# Mutating a minibinder against a Saccharopolyspora anti-sigma factor antagonist

Target, an anti-sigma factor antagonist from Saccharopolyspora: MVVRVGGDLDCRTAPDLQELLTTRLSSMADTVVLDLSGLQFIGVAGLEVLVRARRQAGSRGIGLRLVGGEARCLRRALLAADLTDSFPCCATLQEALATVSGRTRELRAVG

Starting binder, 67 residues: MTYSEFLERYEPDYVMKVPRDDPEEFRKSMKLVERYARKIGNSAYKIIVVEDGEYVYIAYAKLKPNQ

Predicted starting complex, target first:
């Protein structure tokens, strides 16, 4: 299952994403892929949505993978907030789909 | 200076875009950019604030080579 987000993810748009993710993380899918490669900007409110989504996915046993290799704003924001280990980012959608059983990549982000 | 003009002269590493009328979001965003700048620690880069229209941009950026 893939959820795609582009443009600005900030206090004005974060509530819409929060609602969508709450719904998708209630599914029976083993992994949800959040494609953020189209992001231009991410604000603090956007980061908070990602944290809540990770918590919901964990409580339900659902994998949550991020695609954000082209979105410098995402990688930089995660680094700034000490969240890089919590949100391993794949460069491409193909890479994210291939990491369903790739624990090494997830543990690499914990580092 | 507009954000477009800023981009003509500077190479940003990290940029946060904040609504002009949201001082709390600005404070949080500035803190985050400051944390990033401290982690990177590159003396060629500095934090530059650019007001353009309804937004303020907080950028960790360096001056482009060859002006």
């Amino acid at each position: 299952m893939v959820v795609r987000v582009g443009g600005d993810l900030d206090c004005r748009t974060a509530p819409d994403l929060q609602e969508l993710l709450t719904t998708r993380l209630s599914s029976m899918a083993d992994t949800v892929v959040l494609d953020l490669s189209g992001l231009q900007f991410i604000g603090v409110a956007g980061l908070e949505v990602l944290v809540r989504a990770r918590r919901q996915a964990g409580s339900r046993g659902i994998g949550l993978r991020l695609v954000g290799g082209e979105a410098r704003c995402l990688r930089r924001a995660l680094l700034a907030a000490d969240l890089t280990d919590s949100f391993p980012c794949c460069a491409t959608l193909q890479e994210a789909l291939a990491t369903v059983s790739g624990r090494t990549r997830e543990l690499r982000a914990v580092g | 200076m507009t954000y477009s003009e800023f981009l003509e002269r500077y190479e940003p590493d990290y940029v946060m875009k904040v609504p002009r009328d949201d001082p709390e979001e600005f404070r949080k965003s500035m803190k985050l950019v400051e944390r990033y700048a401290r982690k990177i620690g590159n003396s060629a880069y500095k934090i530059i604030v650019v007001e353009d229209g309804e937004y303020v941009y907080i950028a960790y950026a360096k001056l482009k080579p060859n002006q």

The site combines target loops around Asp8–Arg12 and Phe41–Gly43 with helical surface around Val44 and Arg72–Ala81, followed by Asp82. The binder meets it mainly with its first strand and second helix. Nothing here was tested at the bench, so all structures and binding effects are model predictions. Each mutant is compared with the parent sequence, meaning the best design up to that point.

## Y36F

With Y36F, the modelled interaction gets stronger. Binder Tyr36, on the second helix, lies against target Arg76, Leu79 and Ala80 and hydrogen-bonds to Arg76. Phenylalanine gives up that bond but keeps the packing. The ring seems to be what matters, and the hydroxyl may cost more to strip of water than its bond repays. Y36F joins the parent sequence.

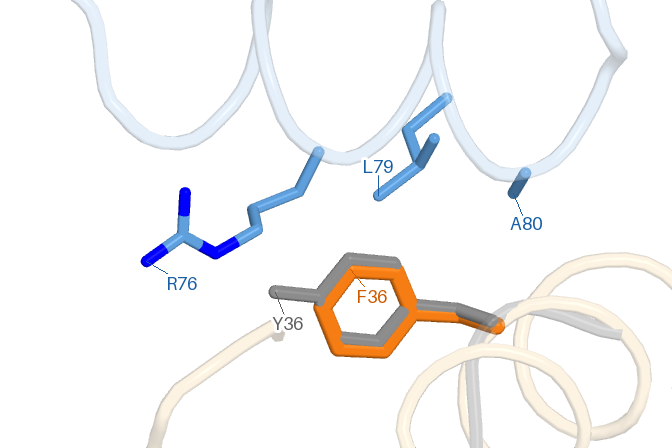
Y36F beside target Arg76, Leu79 and Ala80, with the old side chain gray, the new one orange and target residues blue. Here and below, any dashes link polar atoms that lie close in one sampled model; only those that persist from model to model count as bonds in the text.

## F36R

F36R is predicted to be severely damaging. The ring's contacts with target Arg76, Leu79 and Ala80 give way to a complex that cannot be placed reliably. Arginine probably fails because it brings positive charge to a largely nonpolar patch beside another arginine. Phe36 stays.

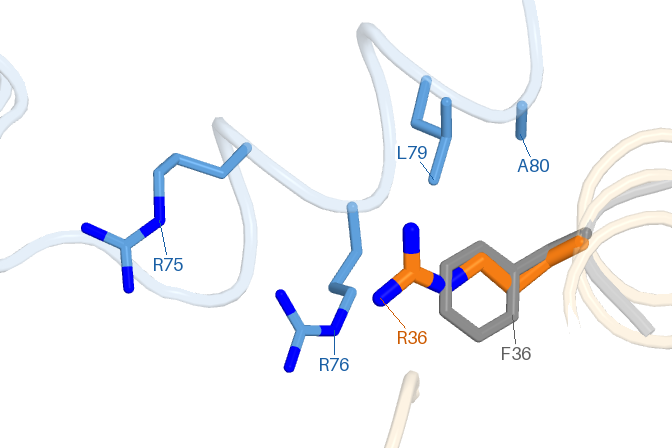
F36R overlaid on the parent's pose, with target Arg75, Arg76, Leu79 and Ala80.

## D13E and L32F

Predicted affinity is far lower with D13E and L32F, and the docking becomes uncertain. In the parent, binder Asp13 on the first strand forms salt bridges with target Arg72 and Arg76, while Leu32 on the second helix rests on Ala80 and Ala81. Glutamate holds its charge farther out, and phenylalanine adds bulk. Either could spoil a close fit, and neither is kept.

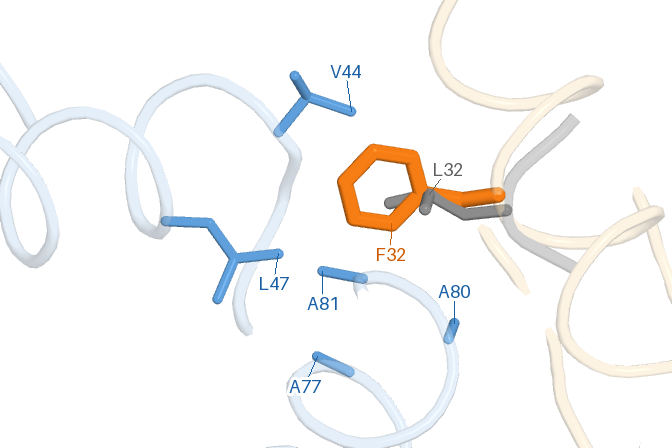
The L32F mutation with target Val44, Leu47, Ala77, Ala80 and Ala81.

## K39W

K39W makes the modelled interaction much weaker. Binder Lys39, on the second helix, lays its hydrocarbon stem over target Leu79 and Ala80 and pairs its charge with Asp82. Tryptophan yields no dependable binding geometry, plausibly because it is both uncharged and much wider. The parent keeps Lys39.

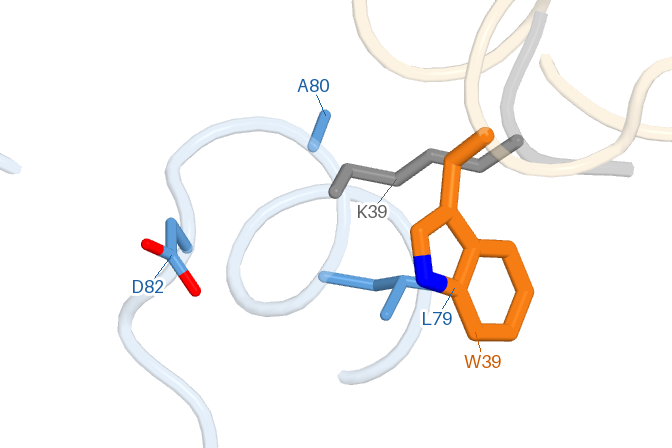
K39W near target Leu79, Ala80 and Asp82.

## E25K and S29D

Together, E25K and S29D are predicted to be very damaging. Both sit on the second helix, where binder Glu25 hydrogen-bonds to the backbone of target Val44 and Ser29 just grazes that residue. Lysine cannot accept a hydrogen bond, and aspartate puts a charge beside a nonpolar side chain. Either might explain why no convincing complex emerges, and both are dropped.

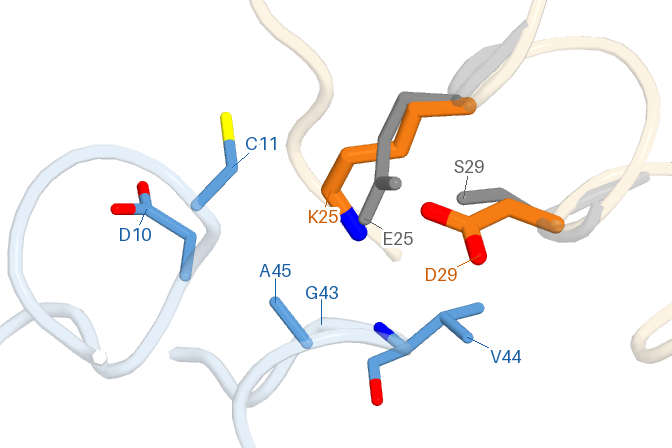
E25K and S29D superimposed on the parent's pose, near target Cys11, Gly43, Val44 and Ala45.

## M16L and S29L

The M16L and S29L mutant has much lower predicted affinity. Binder Met16, on the first strand, originally covers target Gly43, with Ser29 at the edge of Val44. The mutant's position on the target is unresolved. Leucine branches where methionine does not and is considerably larger than serine, so crowding is possible at either spot. The parent is unchanged.

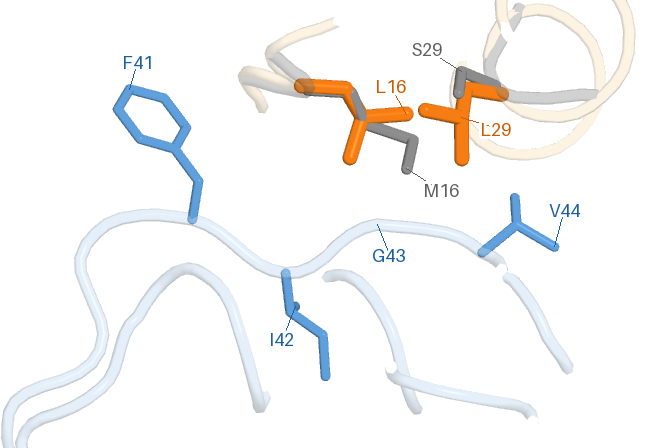
M16L and S29L laid onto the parent's pose, with target Phe41, Ile42, Gly43 and Val44.

## S29T and Y57F

S29T with Y57F sharply weakens the modelled interaction. Binder Thr29 skims target Val44 as serine did, while on the third strand Phe57 has less contact with target Phe41 than tyrosine had. Binder Lys17 stops packing against target Asp8 and Glu25 loses its bond to Val44, although Met16 reaches target Ile42. These modest shifts do not readily explain so large a drop. Both mutations are discarded.

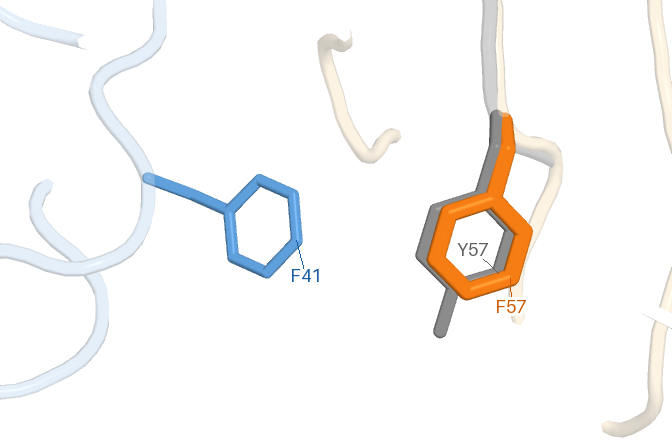
The Y57F mutation next to target Phe41.

## K17R and Y55R

K17R and Y55R are predicted to be tolerated, with little net change. On the first strand, binder Arg17 keeps lysine's salt bridge to target Asp8 and its contact with Phe41, and adds a bridge to Asp10. On the third strand, Arg55 loses tyrosine's hydrogen bond to target Arg12.

Elsewhere, binder Tyr14 gains target Ala80, Val15 and Tyr57 leave Phe41, and the Glu25 bond to Val44 disappears. Gains and losses may cancel. The result also suggests that losing the Glu25 or Tyr57 contact cannot alone explain the earlier drops. The parent stays as it is.

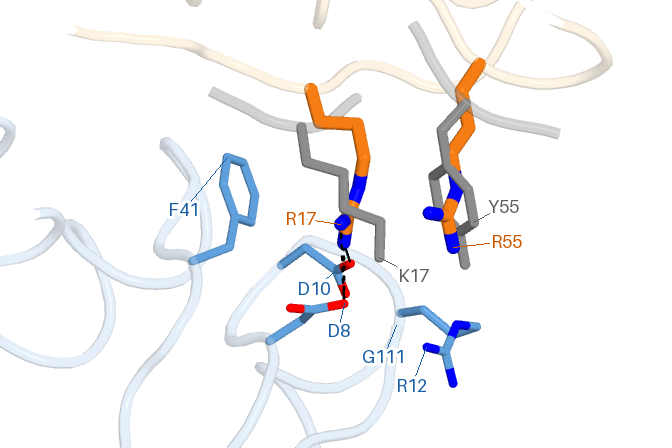
K17R and Y55R with target Asp8, Asp10, Arg12 and Phe41.

## Y14M and M16I

Predicted affinity is higher with Y14M and M16I, both on the first strand. Binder Tyr14 lies against target Arg76 and Ala77, whereas Met14 contacts Arg76 and Ala80. Ile16 only brushes target Ile42 and Gly43, a lighter contact than methionine made with Gly43. Meanwhile, binder Glu25 picks up target Cys11 and Leu32 picks up Val44.

Flexible methionine and strand-favoring isoleucine may let the neighboring helix settle closer, but their contributions cannot be separated. Both enter the parent sequence.

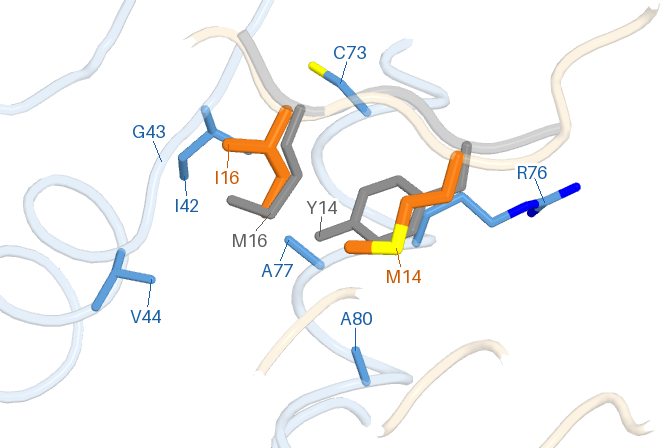
Y14M and M16I among target Ile42, Gly43, Arg76, Ala77 and Ala80.

## E8Q and Y55H

E8Q and Y55H leave the modelled interaction essentially unchanged. Binder position 8, on the first helix, makes no lasting target contact with either side chain. Tyr55 is only marginally in touch with target Arg12 in this parent, and histidine behaves similarly. Both positions look peripheral, and neither mutation is adopted.

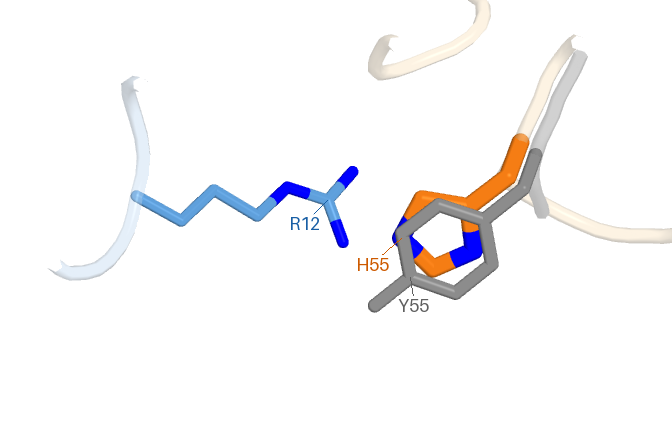
The Y55H mutation beside target Arg12.

## D13Q and R35D

The combination of D13Q and R35D is predicted to be highly damaging, leaving no trustworthy pose. In the parent, binder Asp13 holds target Arg72 and Arg76 through salt bridges and backbone hydrogen bonds. Arg35, on the second helix, bonds to the backbone of target Ala80 and pairs with Asp82. Glutamine removes the first charge, and aspartate reverses the second so that it would likely repel Asp82. Either could be responsible, and both original residues remain.

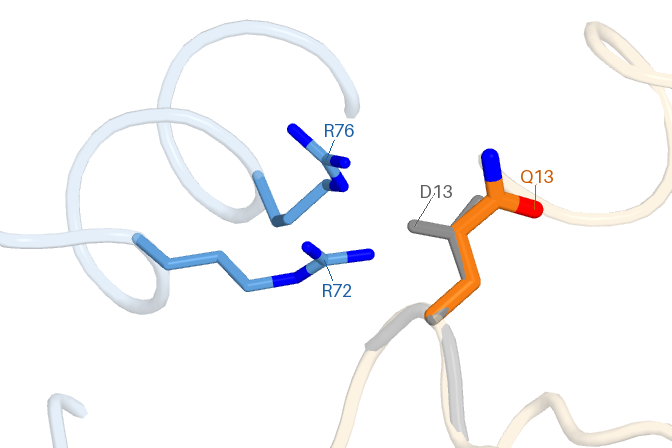
D13Q overlaid on the parent's pose, with target Arg72 and Arg76.

## K17N and P19Y

With K17N and P19Y, predicted affinity falls steeply. Binder Asn17 still touches target Phe41, but offers Asp8 only a hydrogen bond in place of a salt bridge. Farther along the strand, Pro19 sits on target Cys11 and Arg12, whereas Tyr19 contacts Asp10 and Arg12. Binder Leu32 loses target Val44, and Glu54 gains a salt bridge to Arg12. The missing charge or the loss of proline's compact, rigid shape could account for the drop. The pair is rejected.

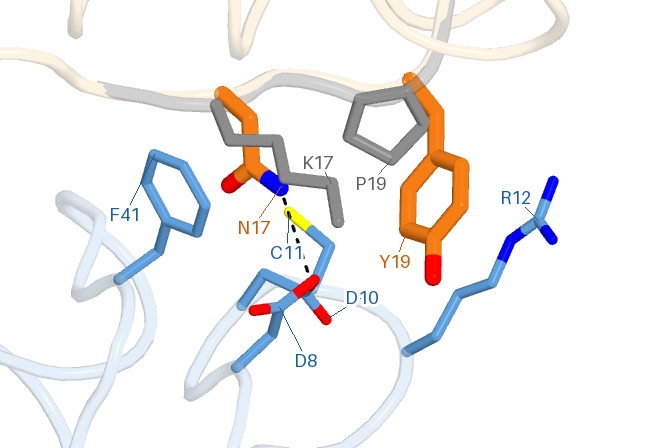
K17N and P19Y with target Asp8, Asp10, Cys11, Arg12 and Phe41.

## L32F and K39Q

The modelled interaction is far weaker with L32F and K39Q, and no clear docking survives. Binder Leu32 fits against target Val44, Ala80 and Ala81, where a ring may be too large. Glutamine at 39 cannot reproduce lysine's salt bridge to target Asp82. Each change echoes an earlier loss, though L32F is never tested alone. Neither is carried forward.

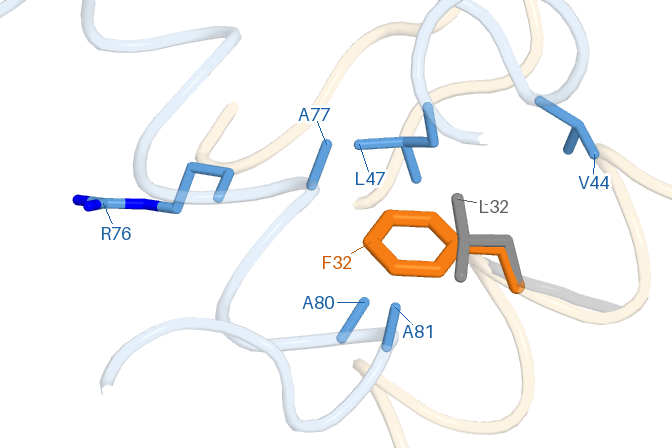
L32F superimposed on the parent's pose, with target Val44, Leu47, Ala77, Ala80 and Ala81.

## L32I and I40V

L32I and I40V give lower predicted affinity. Binder Ile32 only grazes target Val44, Ala80 and Ala81, all of which leucine packs against. Farther along the helix, Val40 loses isoleucine's faint contact with target Leu79. Isoleucine branches nearer the backbone than leucine, and valine is shorter than isoleucine, so looser packing is a reasonable explanation. The parent keeps Leu32 and Ile40.

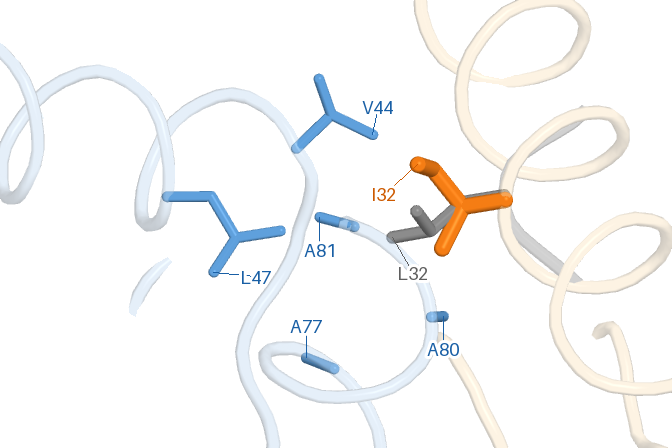
The L32I mutation with target Val44, Leu47, Ala77, Ala80 and Ala81.

## K31A

K31A is predicted to be tolerated, with no clear gain. Neither lysine nor alanine at this position on the binder's second helix holds a target contact, which probably explains the indifference. A salt bridge appears between binder Glu54 and target Arg12 without an evident benefit. Lys31 is retained.

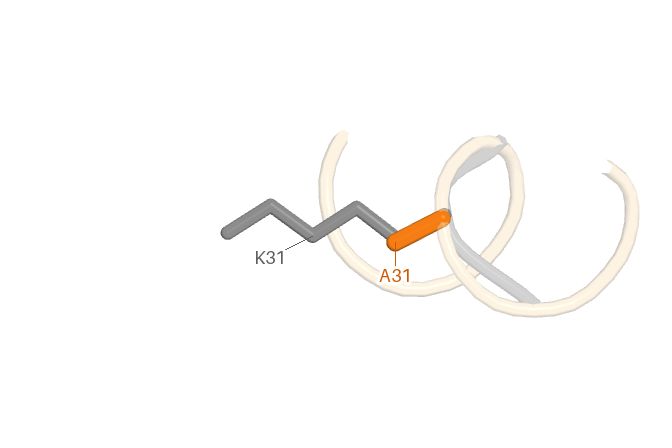
K31A, with no target residue near enough to be drawn.

## D22A and I40M

D22A with I40M is predicted to be advantageous. Binder position 22, in a loop, is barely in contact with target Cys11 before or after, and the same holds for position 40 and target Leu79. The new contacts are salt bridges from binder Asp21 and Glu54 to target Arg12.

Removing a neighboring negative charge may help Asp21 turn toward the arginine, although Met40 could also contribute. The Glu54 bridge is unlikely to be the whole explanation, since it also appears in mutants that do not improve. Both mutations are kept.

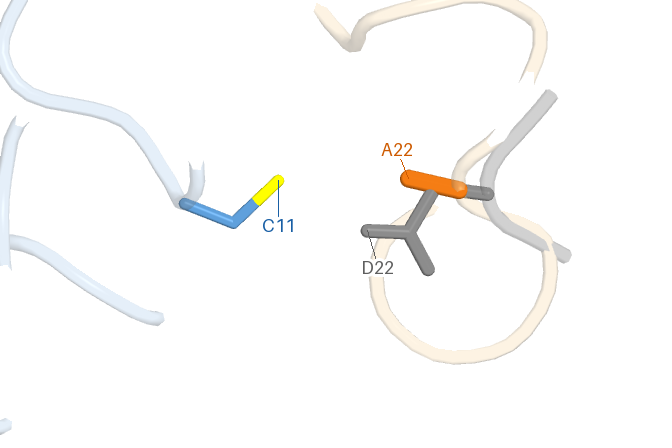
The D22A mutation near target Cys11.

## The resulting design

The best design carries Y36F, Y14M, M16I, D22A and I40M. Its predicted affinity is far higher than that of the starting binder, and its interface is modelled with confidence.

Final sequence: MTYSEFLERYEPDMVIKVPRDAPEEFRKSMKLVERFARKMGNSAYKIIVVEDGEYVYIAYAKLKPNQ

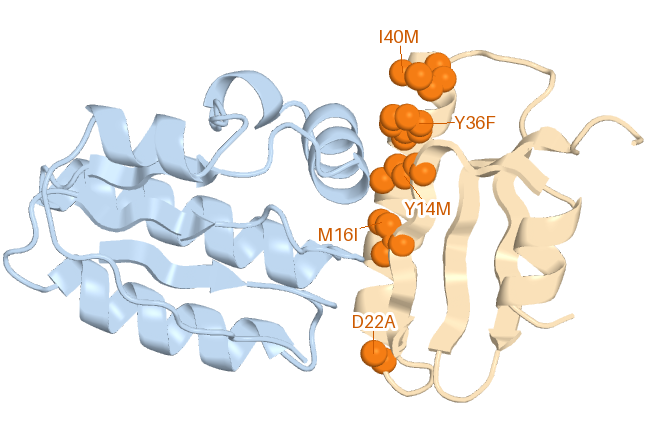
The whole final complex, with the target pale blue, the binder pale orange and side chains that differ from the start as orange spheres.

## What this target wants from a binder

The predictions favor close nonpolar packing on the target's Arg76–Ala81 surface. At binder position 36, phenylalanine does better than tyrosine and far better than arginine. Leucine is the best-supported choice at 32, where it also reaches target Val44. Met14 and Ile16 are favored as a pair, as are Ala22 and Met40.

Around that patch, the models favor complementary charges. Binder Asp13 faces target Arg72 and Arg76, while Arg35 and Lys39 face Asp82. A positive residue at 17 meets target Asp8, and Asp21 and Glu54 meet Arg12. Binder Tyr3, Val15 and Tyr57 cover target Phe41, Pro19 rests on Cys11 and Arg12, and Glu25 bonds to the backbone of Val44 and Ala45.

The predictions argue against tryptophan at binder position 39 and arginine at 36. Because the other evidence comes from paired mutations, they argue more tentatively against extra bulk at 19 or 32, replacing Ser29, or disturbing the charged residues at 13, 25 and 35 or the positive charges at 17 and 39. Binder positions 8, 31 and 55 appear to leave the most room for change.